# Editing a minibinder against a lipocalin-like protein

The target is a lipocalin-like domain-containing protein from the Terrabacteria group.

Target sequence: MERRTPFVGTWDVVSSPDFDYDYLSMEVAPYVRLRQEGGRIVGNYQVGLQTGNLDGWLEGADRVVFSFEGMDELDPVNGAGTLSLKDDRLTFVLRYHQGDGFTYECERRR

Starting binder sequence: LPETAYRLASALSNTSDQAQERFLRRAQRRYDRLRRELAASPGPDERIEELIEYTAILIELLRERRARRRQ

Predicted complex (target, then binder):
Amino acid sequence: MERRTPFVGTWDVVSSPDFDYDYLSMEVAPYVRLRQEGGRIVGNYQVGLQTGNLDGWLEGADRVVFSFEGMDELDPVNGAGTLSLKDDRLTFVLRYHQGDGFTYECERRR
Amino acid sequence: LPETAYRLASALSNTSDQAQERFLRRAQRRYDRLRRELAASPGPDERIEELIEYTAILIELLRERRARRRQ
Repeated sequence: MERRTPFVGTWDVVSSPDFDYDYLSMEVAPYVRLRQEGGRIVGNYQVGLQTGNLDGWLEGADRVVFSFEGMDELDPVNGAGTLSLKDDRLTFVLRYHQGDGFTYECERRR
Repeated sequence: LPETAYRLASALSNTSDQAQERFLRRAQRRYDRLRRELAASPGPDERIEELIEYTAILIELLRERRARRRQ
């Protein structure tokens, strides 16, 4: 069993500069779930009608750079993004290919 | 699907004008693309027609809400 990074676990999305919580929580309690598979960080997320999976790697002790694919409402989407950890707060950023960027602030689910 | 358009429009009602504009632009582009796909289809396509109807409803709802907020 490999040692867990502080990224591993389920994170609740609590806010975004882009959307009200009504949108974020319209389908499920919004989240990003992360696990470590060897040298990779992998996971899945749902925030409002944005869903998908991600696969990335650590850049330093407190940052992950990833690629993702998924859906935004009815549209297939893909892109890249980052996870940044500070003081047990996770900042989750999605940057869609040829599209918008979205930022989500997250807290570790207890 | 029409119920989903009402739910989404409602969930976006307190979101910024910029976010609503992004959804409206994306819905308009999707509508135009689906219309082109239907026109190029060799026959009726129920799935494309359903998605066109859903998208048209969403566009109408978003435009109505923006018009009321800008009044």

All structures and binding outcomes here are computed predictions, not measurements.

## Trial 1

Problem: Does the binder with F23->L + L58->Q bind less or more avidly than the starting design, our first incumbent?

Solution: Less avidly, by prediction. Binder F23, on helix 2, rests against target F19 and Y23, while binder L58, on helix 3, only grazes target E73. Leucine may fill the aromatic patch less well, but the variant has no reliable pose to confirm this.

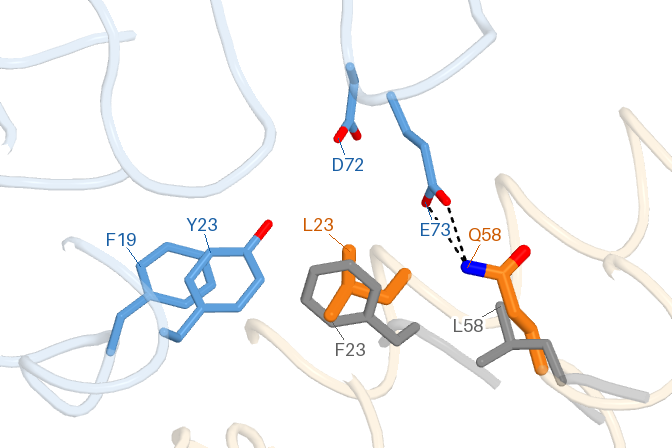
F23->L + L58->Q near target F19, Y23, D72 and E73, with old side chains gray, new ones orange and target residues blue. These views use one predicted model apiece and draw its polar contacts as dashes; the description keeps to bonds found in a majority of the models.

## Trial 2

Problem: What does R7->Y + F23->L do to binding?

Solution: It is predicted to weaken it. On helix 1, binder R7 hydrogen-bonds to the backbone of target M26 and forms a salt bridge with target E27. Tyrosine lacks that charge, but F23->L recurs here and could account for the loss alone.

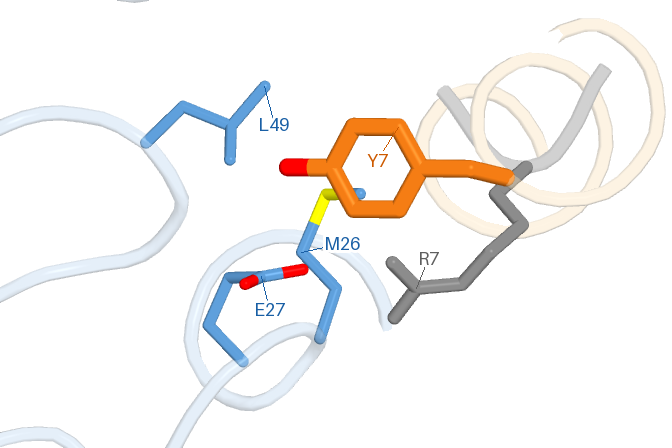
R7->Y, overlaid on the incumbent's pose, near target M26, E27 and L49.

## Trial 3

Problem: Could A11->W + Y54->F weaken the interaction?

Solution: Yes, a large loss is predicted. Binder A11, on helix 1, lies against target M26, where tryptophan may not fit. Binder Y54, on helix 3, contacts target E73 and L74, and phenylalanine lacks the hydroxyl to keep its hydrogen bond with E73. Either edit could be responsible.

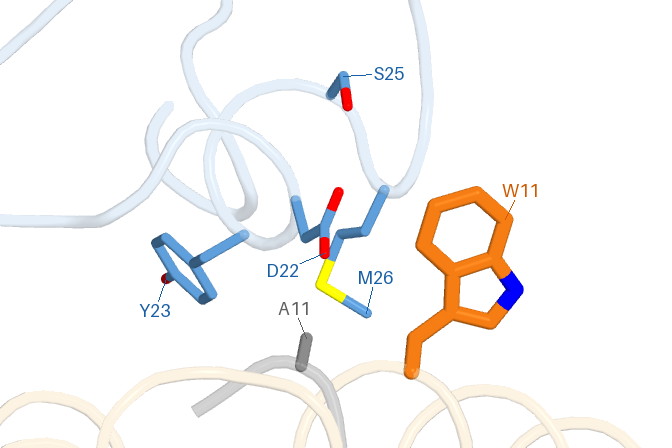
A11->W near target D22, Y23, S25 and M26.

## Trial 4

Problem: How would you characterise the outcome of A19->E + Y54->N?

Solution: Predicted binding is severely impaired. Binder A19, on helix 2, sits just within reach of target D18 and F19, so a glutamate there may be repelled by the aspartate. Asparagine also removes the binder ring that meets target E73 and L74.

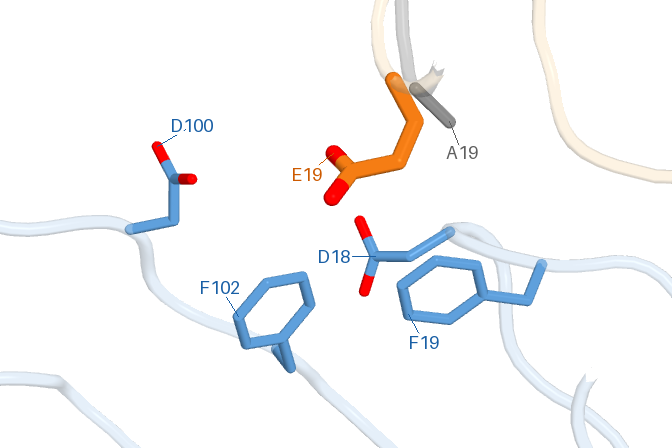
A19->E, overlaid on the incumbent's pose, near target D18, F19, D100 and F102.

## Trial 5

Problem: Would you expect the T15->E + R30->Y variant to bind less or more avidly than the incumbent?

Solution: Far less avidly, as modelled. Binder T15, in a loop, touches target F19. Binder R30, on helix 2, lies against target L74 and pairs with target E73 and D75. Both edits make the binder more negative, which probably suits this acidic surface poorly.

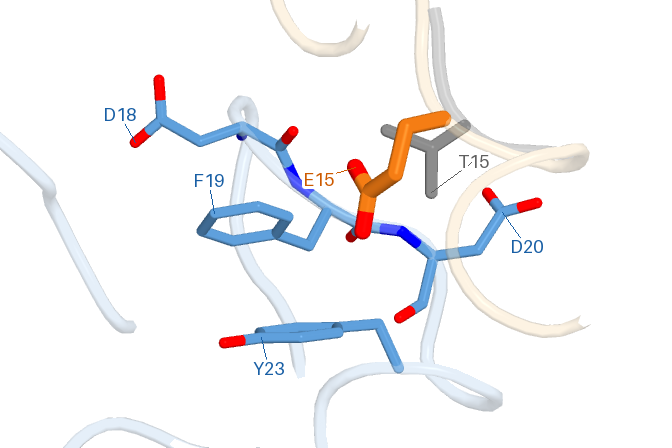
T15->E, overlaid on the incumbent's pose, near target D18, F19, D20 and Y23.

## Trial 6

Problem: What happens to binding with R26->Y + L58->I?

Solution: It is expected to weaken. Binder R26, on helix 2, forms salt bridges with target D72, E73 and D75, whereas binder L58 is peripheral. Tyrosine keeps the bulk without the charge, a plausible cost, though the variant's placement is uncertain.

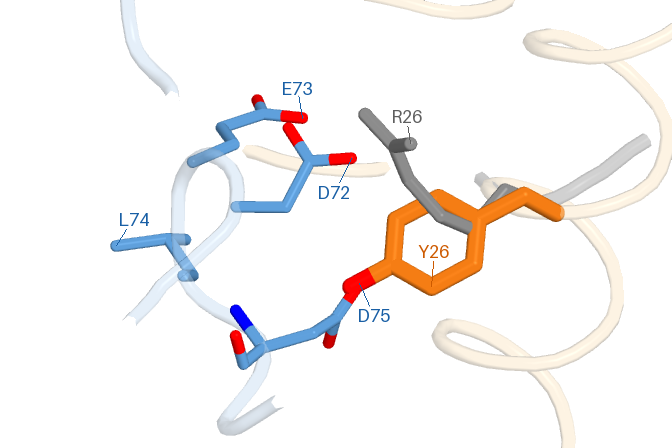
R26->Y, overlaid on the incumbent's pose, near target D72, E73, L74 and D75.

## Trial 7

Problem: Could A11->I + F23->I loosen the binder's hold?

Solution: Yes, the predicted hold is much weaker. Isoleucine branches close to the backbone, so it may crowd target M26 from binder position 11 and fit poorly against target F19 and Y23 from position 23. No dependable pose tests either idea.

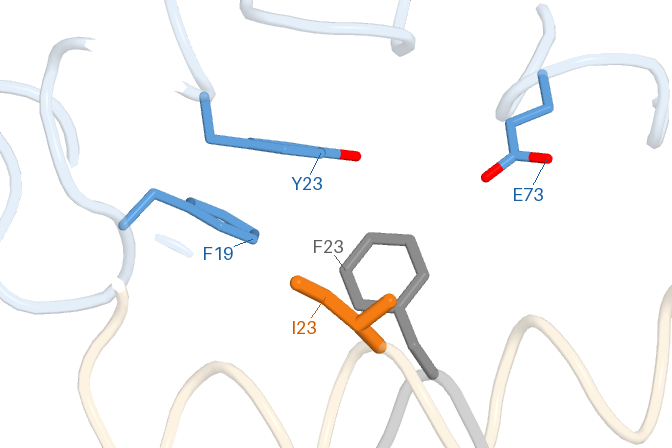
F23->I near target F19, Y23 and E73.

## Trial 8

Problem: How would you describe binding after R26->Y + R30->N?

Solution: It is greatly impaired in the prediction. Both binder arginines pair with acids in the target's D72 to D75 stretch, and neutral replacements cannot keep those salt bridges. The loss is larger than in trial 6, which shares R26->Y, hinting that R30 matters.

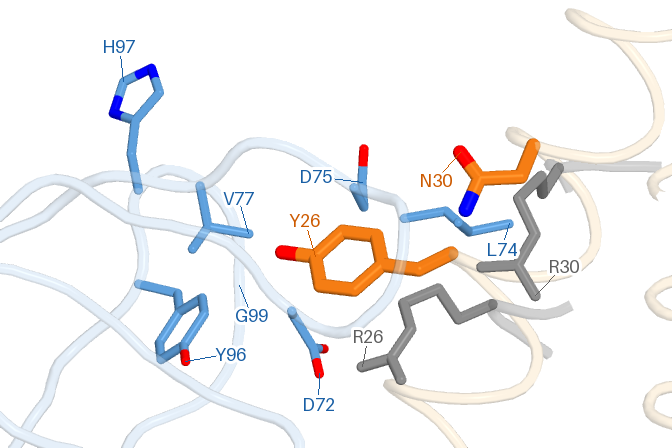
R26->Y + R30->N near target D72, L74, D75 and Y96.

## Trial 9

Problem: Is binding less or more avid with N14->S + Y54->M?

Solution: Less avid, by prediction, so the starting design remains the incumbent. Binder N14, in a loop, only brushes target D20 and D22. Methionine at binder position 54 could still cover target L74, but offers neither tyrosine's ring nor its hydroxyl. The two effects cannot be separated.

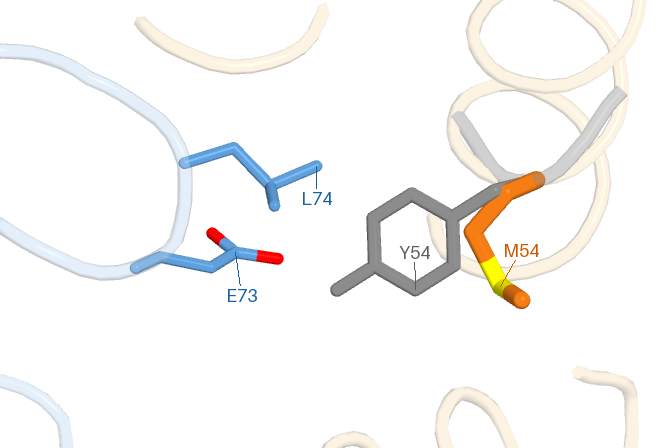
Y54->M, overlaid on the incumbent's pose, near target E73 and L74.

## Trial 10

Problem: What does R22->H + R26->A do to binding?

Solution: It greatly strengthens predicted binding, and both edits enter the incumbent. On helix 2, binder R22 forms salt bridges with target D18 and D100. Histidine instead hydrogen-bonds to target D72 and D100 and nestles against target Y96 and F102. Binder A26 gives up the arginine's salt bridges and only skims target D75. Meanwhile, binder S16 gains hydrogen bonds with target D18, including a backbone-to-backbone link.

Shorter side chains may let the binder settle more snugly, which would also fit the losses with bulky tyrosine at position 26. Neither edit can take sole credit.

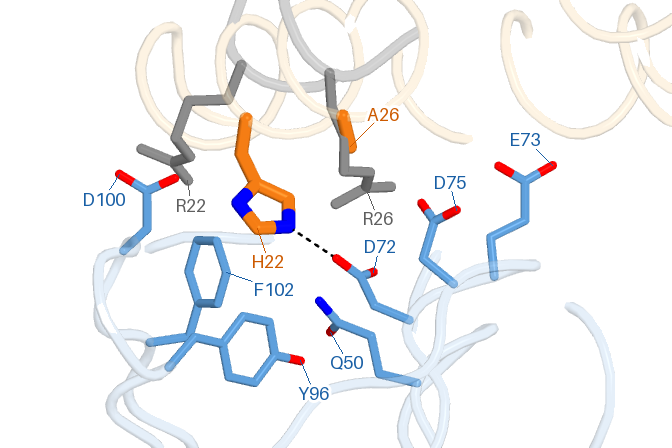
R22->H + R26->A near target D72, D75, Y96, D100 and F102.

## Trial 11

Problem: Could R7->K + T15->A weaken the interaction?

Solution: Unlikely; it is predicted to strengthen it, and both edits are kept. Binder K7 loses the arginine's bonds to target M26 and E27, and A15 touches target F19 more lightly than threonine does. Binder S16 rearranges its hydrogen bonding with target D18, while binder N14 and H22 ease off target D20 and D72, respectively. These contacts do not explain the gain.

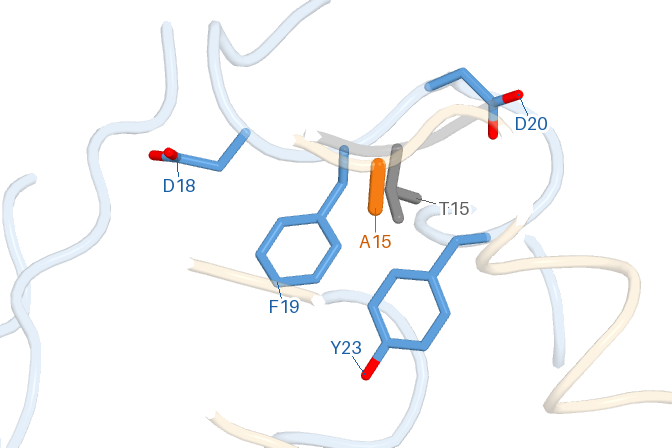
T15->A near target D18, F19, D20 and Y23.

## Trial 12

Problem: How would you characterise the outcome of F23->K + I57->E?

Solution: Predicted binding improves, making this the new incumbent. Binder K23 keeps the contact with target F19 and Y23, adding a hydrogen bond to that tyrosine and salt bridges with target D72 and E73. Its long carbon chain and charged tip seem to serve rings and acids together, as leucine and isoleucine cannot.

Binder E57, on helix 3, makes no lasting contact but may still contribute. Elsewhere, binder L1 meets target E73 and L74, binder P2 meets target M26, and binder Y54 lets go of E73.

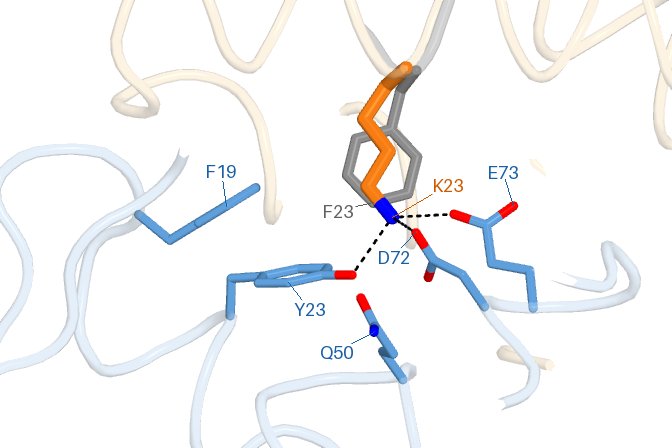
F23->K near target F19, Y23, D72 and E73.

## Trial 13

Problem: Does the Q18->R + P42->G variant bind less or more avidly than the incumbent?

Solution: About equally avidly, as modelled, so the incumbent stays. Binder Q18, on helix 2, rests on target D100 and F102. Arginine trades the F102 contact for a salt bridge with target D18 and a hydrogen bond to the backbone of target G101, without evident benefit. Binder loop position 42 stays clear of the interface.

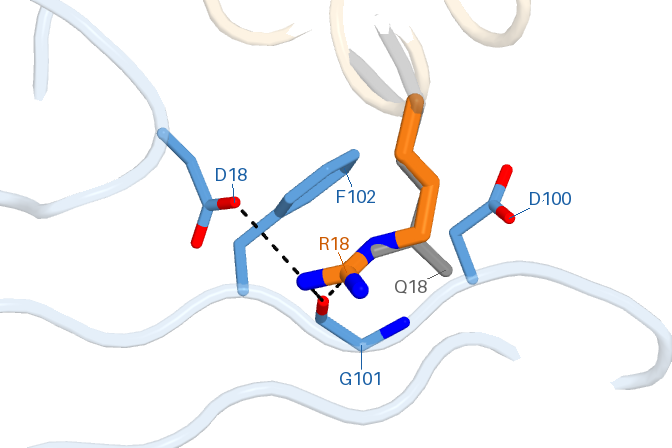
Q18->R near target D18, D100, G101 and F102.

## Trial 14

Problem: What effect does Q18->R + R47->K have on binding?

Solution: Nothing notable; predicted binding holds steady and neither edit is kept. Here binder R18 only leans on target D100, suggesting its polar contacts in trial 13 are easily lost. Binder position 47, on helix 3, has no persistent target contact with either residue.

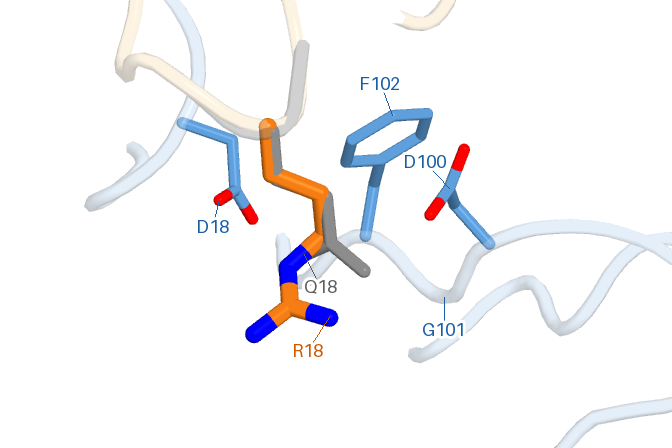
Q18->R beside target D18, D100, G101 and F102.

## Trial 15

Problem: Might H22->N + R30->S weaken the interaction?

Solution: Yes, a steep drop is predicted, and the incumbent stands. Binder N22 still touches target F102 but loses target Y96 and the hydrogen bond to target D100. Binder S30 forfeits the salt bridges with target E73 and D75, and binder K23 slips off target F19. New bonds from binder R29 to target D75 and binder Y54 to target E73 apparently cannot compensate.

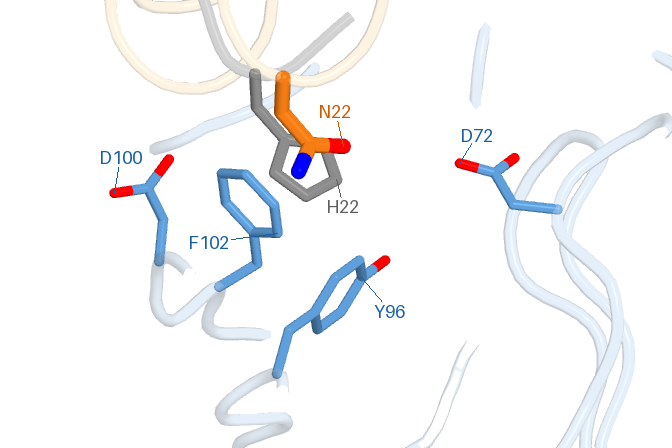
H22->N near target D72, Y96, D100 and F102.

## Trial 16

Problem: How would you describe binding after N14->G + Q18->R?

Solution: Predicted binding is essentially unchanged, so neither edit is adopted. Glycine loosens the binder loop's contact with target D20. Binder R18 keeps target D100 and F102 while bonding to target D18 and the G101 backbone. The effects may cancel, or both may be small.

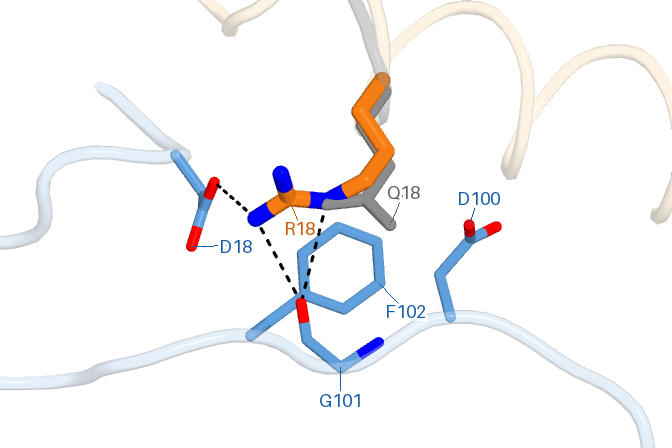
Q18->R with target D18, D100, G101 and F102.

## What this target wants

The best design comes from trial 12 and is predicted to bind far better than the start, with a confidently modelled interface. It carries R7->K + T15->A + R22->H + F23->K + R26->A + I57->E.

Final binder sequence: LPETAYKLASALSNASDQAQEHKLRAAQRRYDRLRRELAASPGPDERIEELIEYTAELIELLRERRARRRQ

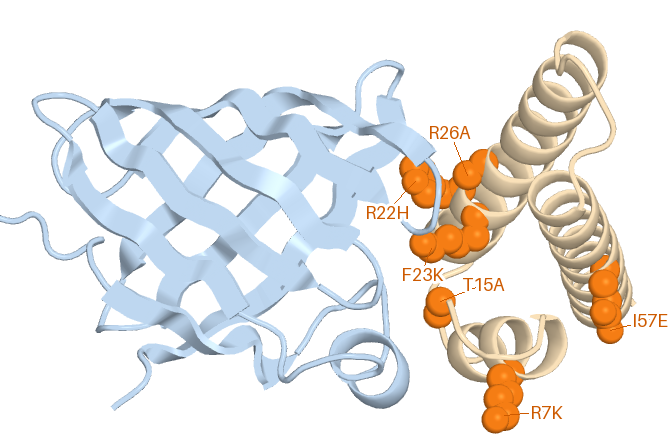
The final complex, with the target pale blue, the binder pale orange and side chains that differ from the start as orange spheres.

Because the edits come in pairs, preferences at single positions are inferences. On binder helix 2, the predictions favor histidine at 22 against target Y96, D100 and F102, and lysine at 23 spanning target F19, Y23, D72 and E73. They also favor small residues at binder positions 19 and 26, and arginine at 30, which joins binder R33 in pairing with target D75.

On helix 1, nonpolar binder L8, A11 and L12 cover target F19, Y23, M26 and L49. In the following loop, a small residue suits position 15, and binder S16 hydrogen-bonds to target D18.

The predictions disfavor bulk at binder positions 11 and 26, acids at 15 and 19, purely aliphatic residues at 23, and replacing R30 or Y54. Although the site is acidic, extra salt bridges do not reliably help: positive charge appears useful where the side chain also fits.